Client: Which surface of this Mesoplasma dihydrofolate reductase does the minibinder cover?

Target: MITLIWAQTKKKVIGKDHQLPWKLVDEMKHFQQQTLNKSVLMGRKTWDALHIQPLPGRKNIVLTHQSRNNFPHQVEVITNLDSFLEQYTNQVEELMIIGGREVFDQVIKKANKLVVSIIDQDYPGDTYAPEIDPKVWKVVETKVYPEFSVYTFLRI

Starting binder: EYYYIVVLYRISKNLYLIVVYKFPDGGDETEAENAYFFAYEPDDDEDFSFDKIRDKILELIEELQ

Predicted starting complex, target first:
């Protein structure tokens, strides 16, 4: 099971200067609850932006060509995404793809589920979410919070 | 027994998120028994104090025992 999870503004902003432009307690709780005790895969820029490295209570996987020596021993470093994703094809175990845009673009065609937070307030940014094709993805659940809403999509 | 990893996020000047991850002794650090989320709002009249944050964290851990 391959799931992409991200938060965006209504104008699809997902980042500015390698950081989230917002800090929302309930969105942070949502992310932690969705990813806890799962494998999380991220690109090097997303890894560098983490508040704490590695994310506790999760198996952290970083897609990068950087030296293995730049990463803690408990972190898995991969250079071949397609080979790694085969482990989760037709499997019950869930792999959470947590960013950034380049990793989302490479994985979305193989993904089974998207978990997308839409932040109500506008924020300027330099990085944008991938397109969600409504011919491919159907909303199956919506959760509404005071400052954002979470949409769960399944592949049709 | 258990051990804990505690992560402190500063959300704003007077708002913190404290995340407490609970792990069984001898377990894998990639698997937590649970995670707990606490909003902490120190008084506006108080400057940031490491001692007060530490005392709050210790109180939270004791309540989880």
């Amino acid at each position: 099971m391959i799931t992409l999870i991200w938060a965006q503004t209504k104008k699809k902003v997902i980042g500015k200067d390698h950081q989230l432009p917002w800090k929302l307690v309930d969105e942070m709780k949502h992310f932690q609850q969705q990813t806890l005790n799962k494998s999380v895969l991220m690109g090097r820029k997303t890894w560098d932006a983490l508040h704490i490295q590695p994310l506790p209570g999760r198996k952290n996987i970083v897609l990068t060509h950087q030296s293995r020596n730049n990463f803690p021993h408990q972190v898995e470093v991969i250079t071949n995404l397609d080979s790694f994703l085969e482990q989760y094809t037709n499997q019950v175990e869930e792999l959470m793809i947590i960013g950034g845009r380049e990793v989302f673009d490479q994985v979305i065609k193989k993904a089974n589920k998207l978990v997308v937070s839409i932040i109500d307030q506008d924020y300027p940014g330099d990085t944008y979410a991938p397109e969600i094709d409504p011919k491919v993805w159907k909303v199956v659940e919506t959760k509404v919070y005071p400052e954002f809403s979470v949409y769960t999509f399944l592949r049709i | 027994e258990y051990y804990y990893i505690v992560v402190l996020y500063r959300i704003s000047k007077n708002l913190y998120l404290i995340v407490v991850y609970k792990f069984p002794d001898g377990g894998d650090e990639t698997e937590a028994e649970n995670a707990y989320f606490f909003a902490y709002e120190p008084d506006d009249d108080e400057d940031f104090s490491f001692d007060k944050i530490r005392d709050k964290i210790l109180e939270l851990i004791e309540e989880l025992q």

Consultant: Its strands and a loop cover the target's helical stretch from Val25 to Gln33 and nearby loops carrying Lys23, Leu36, Asn37, His51, Ile52 and Pro56 through Arg58. All structures and binding outcomes here are predictions, with no measured affinities behind them.

Client: Would the binder do better or worse with glutamate in place of Leu17 and glutamine in place of Glu31?

Consultant: Neither; predicted binding is similar, so the start remains the working design. Gln31 gains a hydrogen bond to the backbone of target Asn37, while position 17 trades target Met28 for Val25. Gains and losses may cancel.

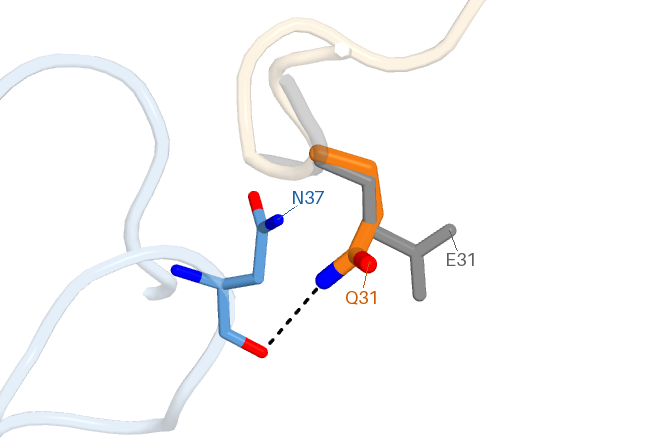
Glutamine in place of Glu31 beside target Asn37, with the old side chain gray, the new orange and target residues blue. In every panel, a dashed line is a polar contact in that particular model; the discussion ignores those that don't recur across predictions.

Client: Is a mutant with proline in place of Val7 and alanine in place of Gly27 predicted to bind more strongly?

Consultant: No, far more weakly, with no reliable placement. Binder Val7 rests against target Ile52, and proline could distort its strand. Gly27 makes no lasting contact, but its loop may need glycine's flexibility.

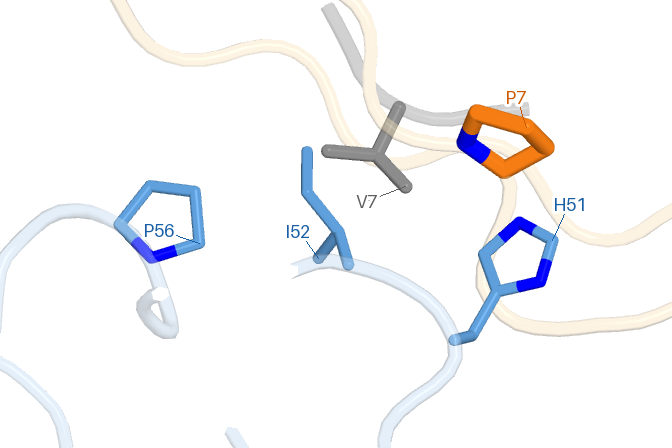
Proline in place of Val7, overlaid on the earlier pose near target His51, Ile52 and Pro56.

Client: Characterise the effect of glutamine in place of Val7 with lysine in place of Ala32.

Consultant: Very unfavourable: predicted binding suffers and the arrangement becomes uncertain. Glutamine brings a polar group to the target's hydrophobic Ile52, and lysine may crowd the loop where Ala32's backbone hydrogen-bonds to target Asn37. Either could be responsible.

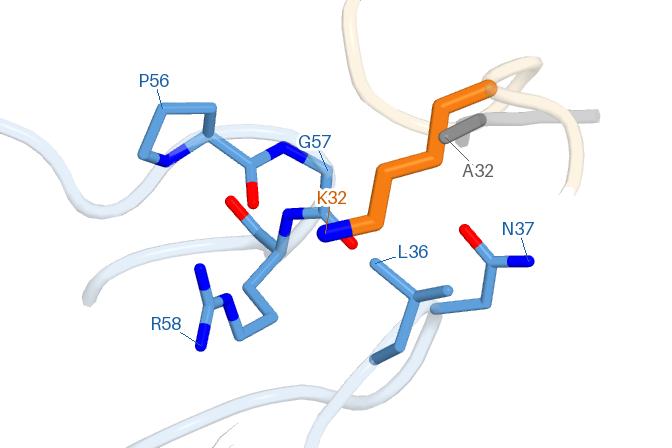
Lysine in place of Ala32, overlaid on the earlier pose near target Leu36, Asn37 and Arg58.

Client: Is tyrosine in place of Ala32, alone, going to bind worse?

Consultant: Yes, far worse in the prediction, with no dependable binding geometry. Alanine's bond to target Asn37 uses only backbone, so I infer that its advantage is being small.

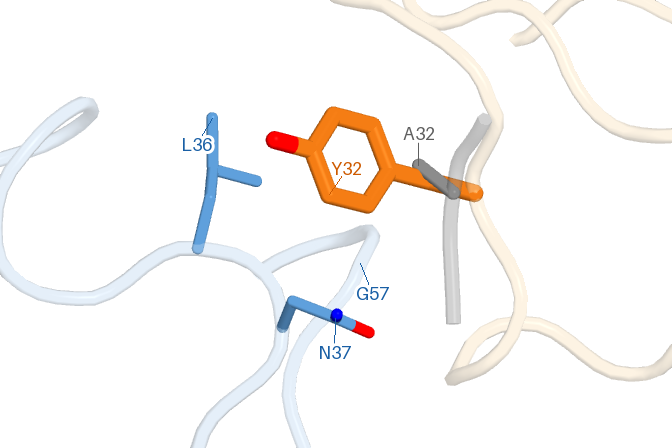
Tyrosine in place of Ala32, with target Leu36, Asn37 and Gly57.

Client: How does a mutant with tryptophan in place of Tyr9 and glutamate in place of Arg10 compare?

Consultant: It is expected to bind more weakly. Tryptophan still lies against target Met28 and His51 but loses tyrosine's hydrogen bond to Gln32. Position 10 keeps its backbone bond to target Lys23. The larger ring, lost bond or reversed charge could each matter.

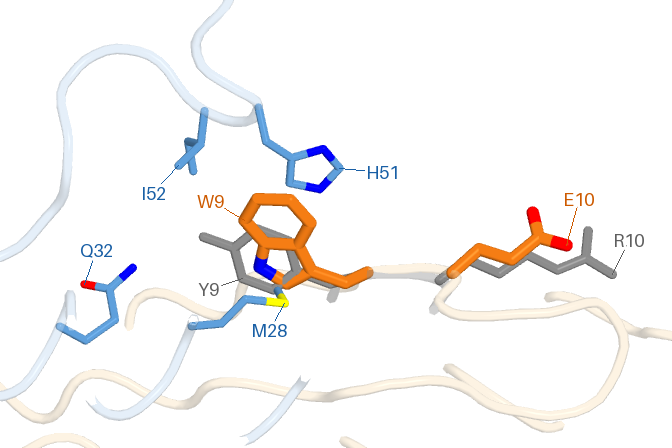
Tryptophan in place of Tyr9 and glutamate in place of Arg10, with target Met28, Gln32 and His51.

Client: Better or worse with asparagine in place of Leu8 and phenylalanine in place of Tyr9?

Consultant: Far worse, the prediction says. Position 8 keeps its backbone bond to target His51. Phenylalanine preserves the ring's packing but lacks the hydroxyl for target Gln32, and binder Ala35 leaves target Leu36. These changes hardly explain so large a drop; asparagine may also destabilise the strand.

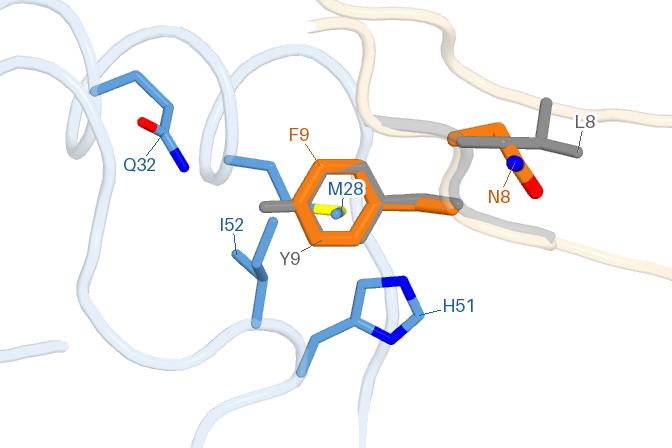
Asparagine in place of Leu8 and phenylalanine in place of Tyr9, with target Met28, Gln32 and His51.

Client: Is stronger binding predicted with isoleucine in place of Tyr21 and glutamate in place of Thr30?

Consultant: No, much weaker, and no convincing complex emerges. Binder Tyr21 hydrogen-bonds to target Gln32 and Arg58 while resting on Leu36 and Pro56; isoleucine cannot supply those bonds. Thr30 pairs backbones with target Arg58 and touches Lys59, so both substitutions alter well-connected sites.

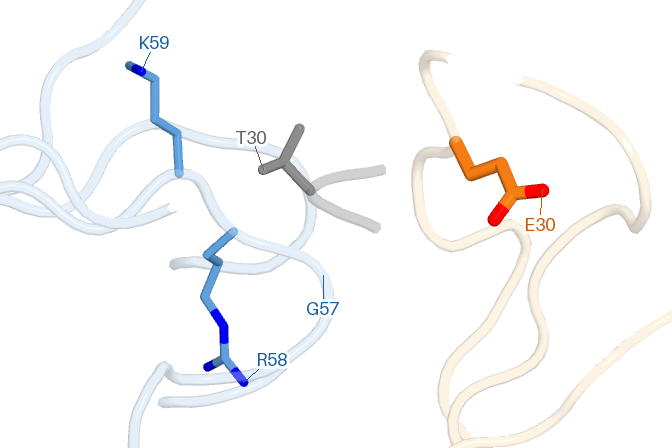
Glutamate in place of Thr30, overlaid on the earlier pose near target Gly57, Arg58 and Lys59.

Client: What is the effect of glutamate in place of Ala39?

Consultant: Favourable: predicted binding improves, and this becomes the working design. Alanine, on the third strand, has no consistent contact. Glutamate reaches target Val25 and forms a salt bridge with Lys29, which apparently outweighs repulsion from the target's nearby Asp26.

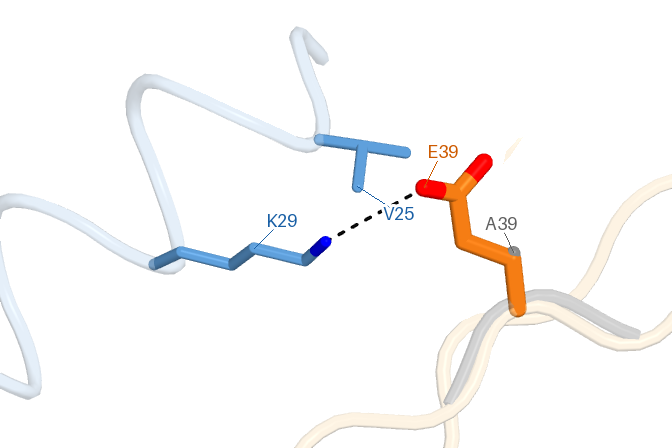
Glutamate in place of Ala39, with target Val25 and Lys29.

Client: Will arginine in place of both Tyr9 and Leu17 bind worse?

Consultant: Yes, far worse by prediction, without a trustworthy pose. Both original residues lie against target Met28, and Leu17 now touches Val25 too. That hydrophobic patch probably suits positive charges poorly, especially near target Lys29.

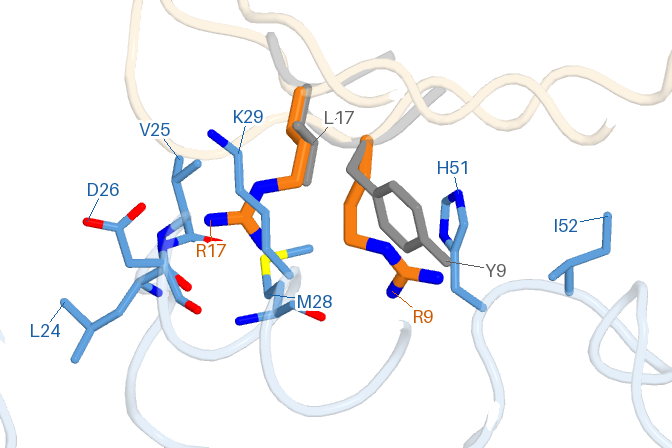
Arginine in place of Tyr9 and Leu17, overlaid on the earlier pose near target Val25, Met28 and Lys29.

Client: How does methionine in place of Tyr21 compare with the working design?

Consultant: Modelled binding is much weaker. Methionine still touches target Leu36 and Pro56, but the hydrogen bonds to Gln32 and Arg58 vanish. This lone substitution suggests that hydrophobic packing is insufficient here without tyrosine's ring and hydroxyl.

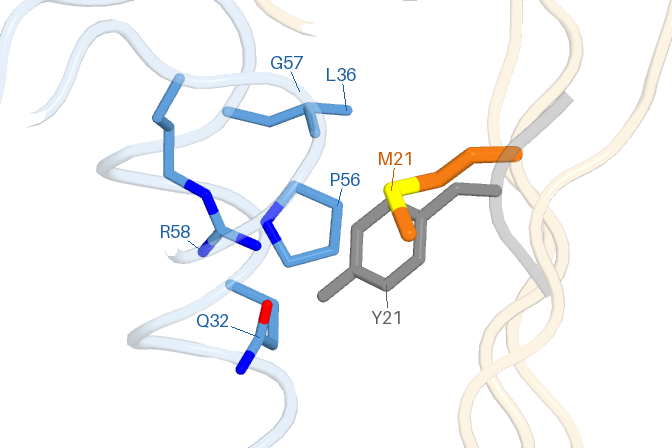
Methionine in place of Tyr21, with target Gln32, Leu36, Pro56 and Arg58.

Client: Would glutamine in place of Glu29 help or hurt?

Consultant: Neither; predicted binding is similar, and Glu29 stays. The backbone bond to target Gly57 survives, while the hydrogen bond and packing with Gln74 disappear, so those seem dispensable.

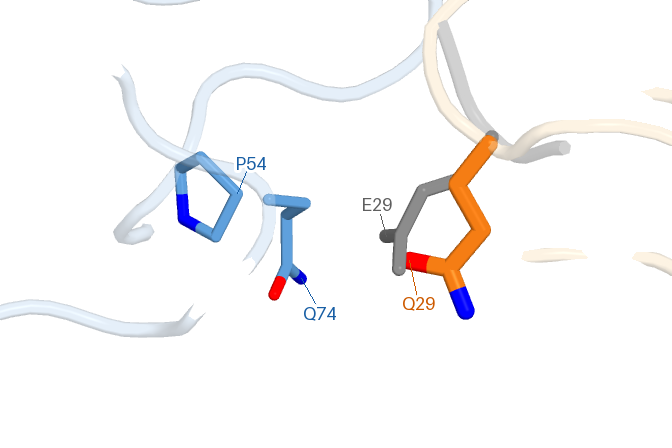
Glutamine in place of Glu29, with target Pro54 and Gln74.

Client: Is a mutant with lysine in place of Glu31 and isoleucine in place of Phe38 predicted to bind more strongly?

Consultant: Yes, it appears to, and both substitutions join Glu39 in the working design. Glu31 only grazes target Asn37, whereas lysine lies against it and hydrogen-bonds to its backbone. Position 38 has no persistent contact either way. Elsewhere, binder Ile11, Leu15 and Phe23 gain packing, while Tyr9 loses its bond to target Gln32. Gln31 made similar contacts without a net gain, so I cannot credit lysine alone.

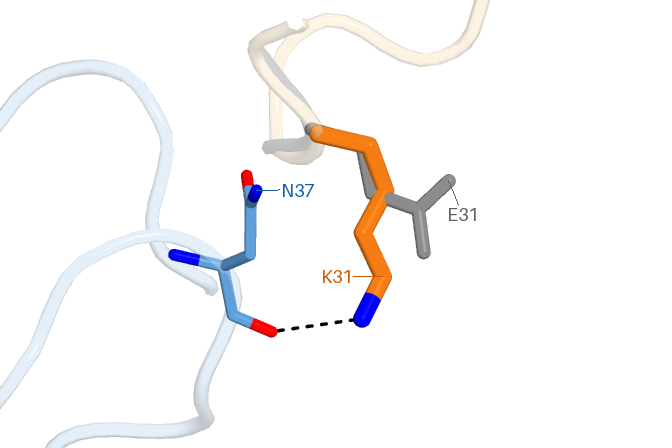
Lysine in place of Glu31, with target Asn37.

Client: Characterise leucine in place of Val7 with methionine in place of Ile11.

Consultant: Unfavourable: computed binding suffers. Both keep their partners, with Leu7 adding target Pro56 and Met11 adding target Leu24, so contacts don't explain the decline. Valine and isoleucine, branched near the backbone, may support the strand better.

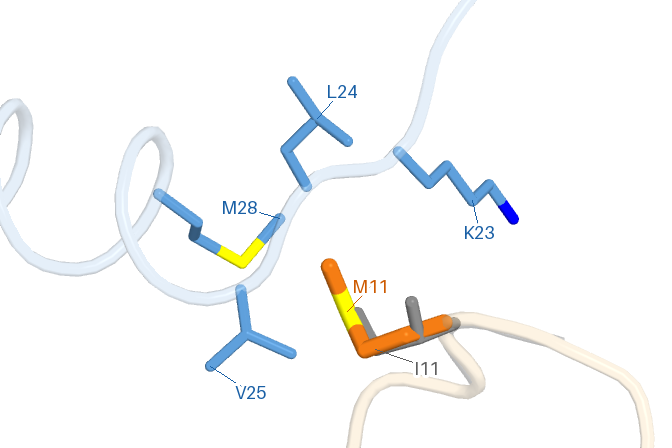
Methionine in place of Ile11, with target Lys23, Leu24, Val25 and Met28.

Client: Is leucine in place of Glu39 going to bind worse?

Consultant: Yes, worse is the prediction. Leucine keeps target Val25 but loses the salt bridge and packing with Lys29, and several contacts elsewhere slip. Glutamate's charge appears worth more than added hydrophobicity.

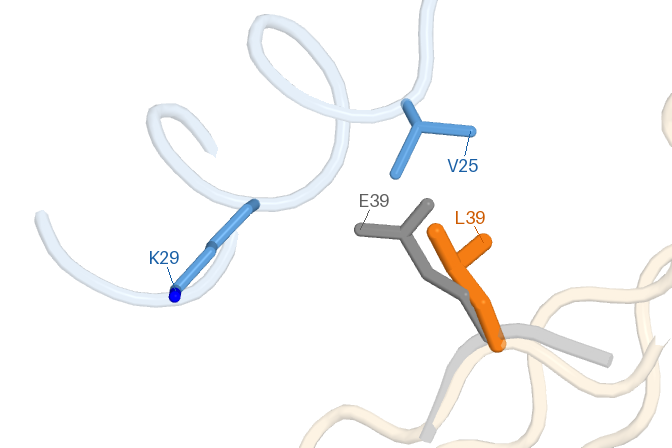
Leucine in place of Glu39, with target Val25 and Lys29.

Client: How does isoleucine in place of Ala32 with serine in place of Glu39 compare?

Consultant: It is expected to bind more weakly. Isoleucine keeps the backbone bond to target Asn37 and reaches Leu36, which binder Ala35 leaves. Serine only brushes target Val25 and forfeits the salt bridge, which might alone explain the decline.

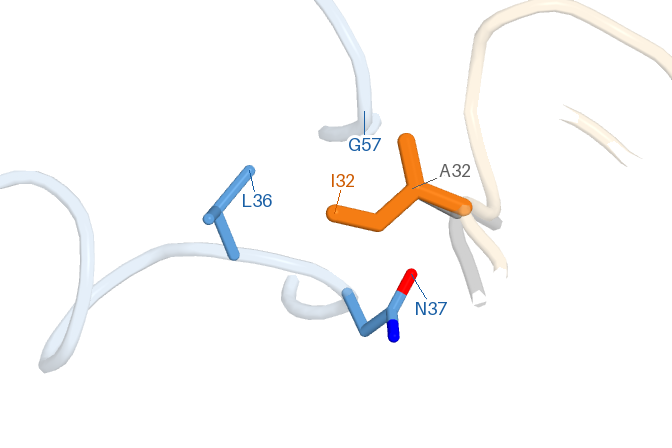
Isoleucine in place of Ala32, with target Leu36, Asn37 and Gly57.

Client: Better or worse with threonine in place of Ile5 and valine in place of Ala32?

Consultant: Far worse, as modelled. The smaller, polar threonine loses target Pro56. Valine adds target Leu36 and Gly57, but binder Phe23, Ala35 and Phe37 each lose packing, perhaps because its bulk nudges the surfaces apart. The two effects cannot be separated.

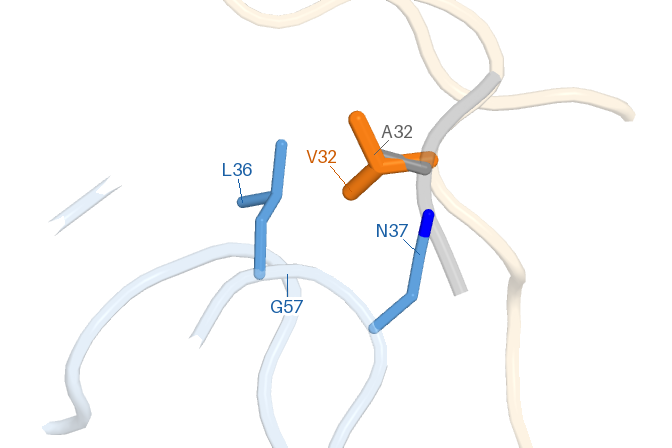
Valine in place of Ala32, with target Leu36, Asn37 and Gly57.

Client: Is histidine in place of Phe23 predicted to bind more strongly?

Consultant: No, it appears weaker. Phenylalanine covers target Pro56 and Gly57, while the more polar histidine finds no stable partner. The binder shifts, gaining contacts through Tyr9 and Ile11 but losing those of Ile5, Val7 and Leu8. The hydrophobic ring seems to hold it in position.

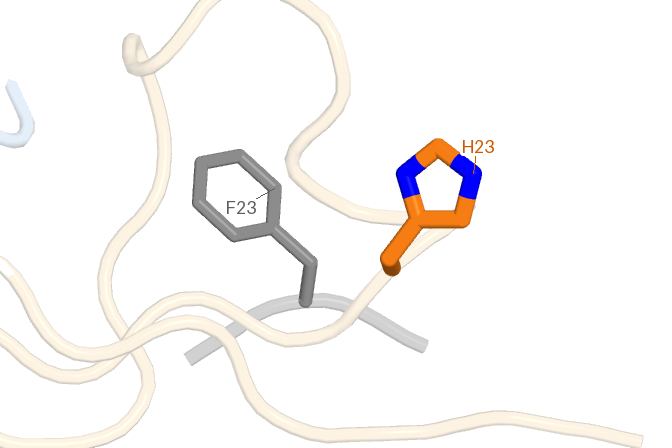
Histidine in place of Phe23, with the old binder overlaid on the new pose and no target residue near enough to draw.

Client: Which design is best overall?

Consultant: The one carrying Lys31, Ile38 and Glu39. It has a confidently modelled interface and is predicted to bind far better than the start.

Final binder: EYYYIVVLYRISKNLYLIVVYKFPDGGDETKAENAYFIEYEPDDDEDFSFDKIRDKILELIEELQ

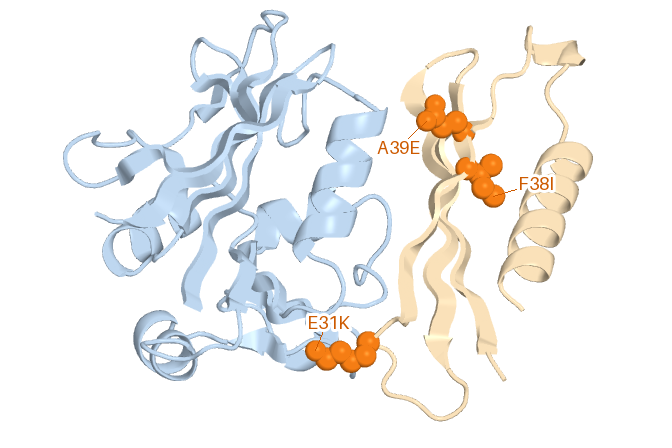
The final complex, with the target pale blue, the binder pale orange and the changed side chains as orange spheres.

Client: What does this target want from a binder?

Consultant: The predictions favor hydrophobic cover on two patches: binder Ile5, Val7 and Phe23 over target Ile52 and Pro56, and binder Tyr9, Ile11 and Leu17 around target Val25 and Met28. Backbone bonds from binder positions 8, 10, 30 and 32 accompany that packing.

Single substitutions give the clearest preferences: tyrosine at binder position 21 for target Gln32 and Arg58, phenylalanine at 23, small alanine at 32, and glutamate at 39 facing target Lys29. Lys31 and Ile38 are supported only as a pair, while position 29 tolerates glutamine.

The predictions argue against bulk at binder position 32, losing the charge at 39, and, less certainly, proline in the first strand or polar side chains on the hydrophobic patches. Extra contacts alone do not ensure stronger predicted binding.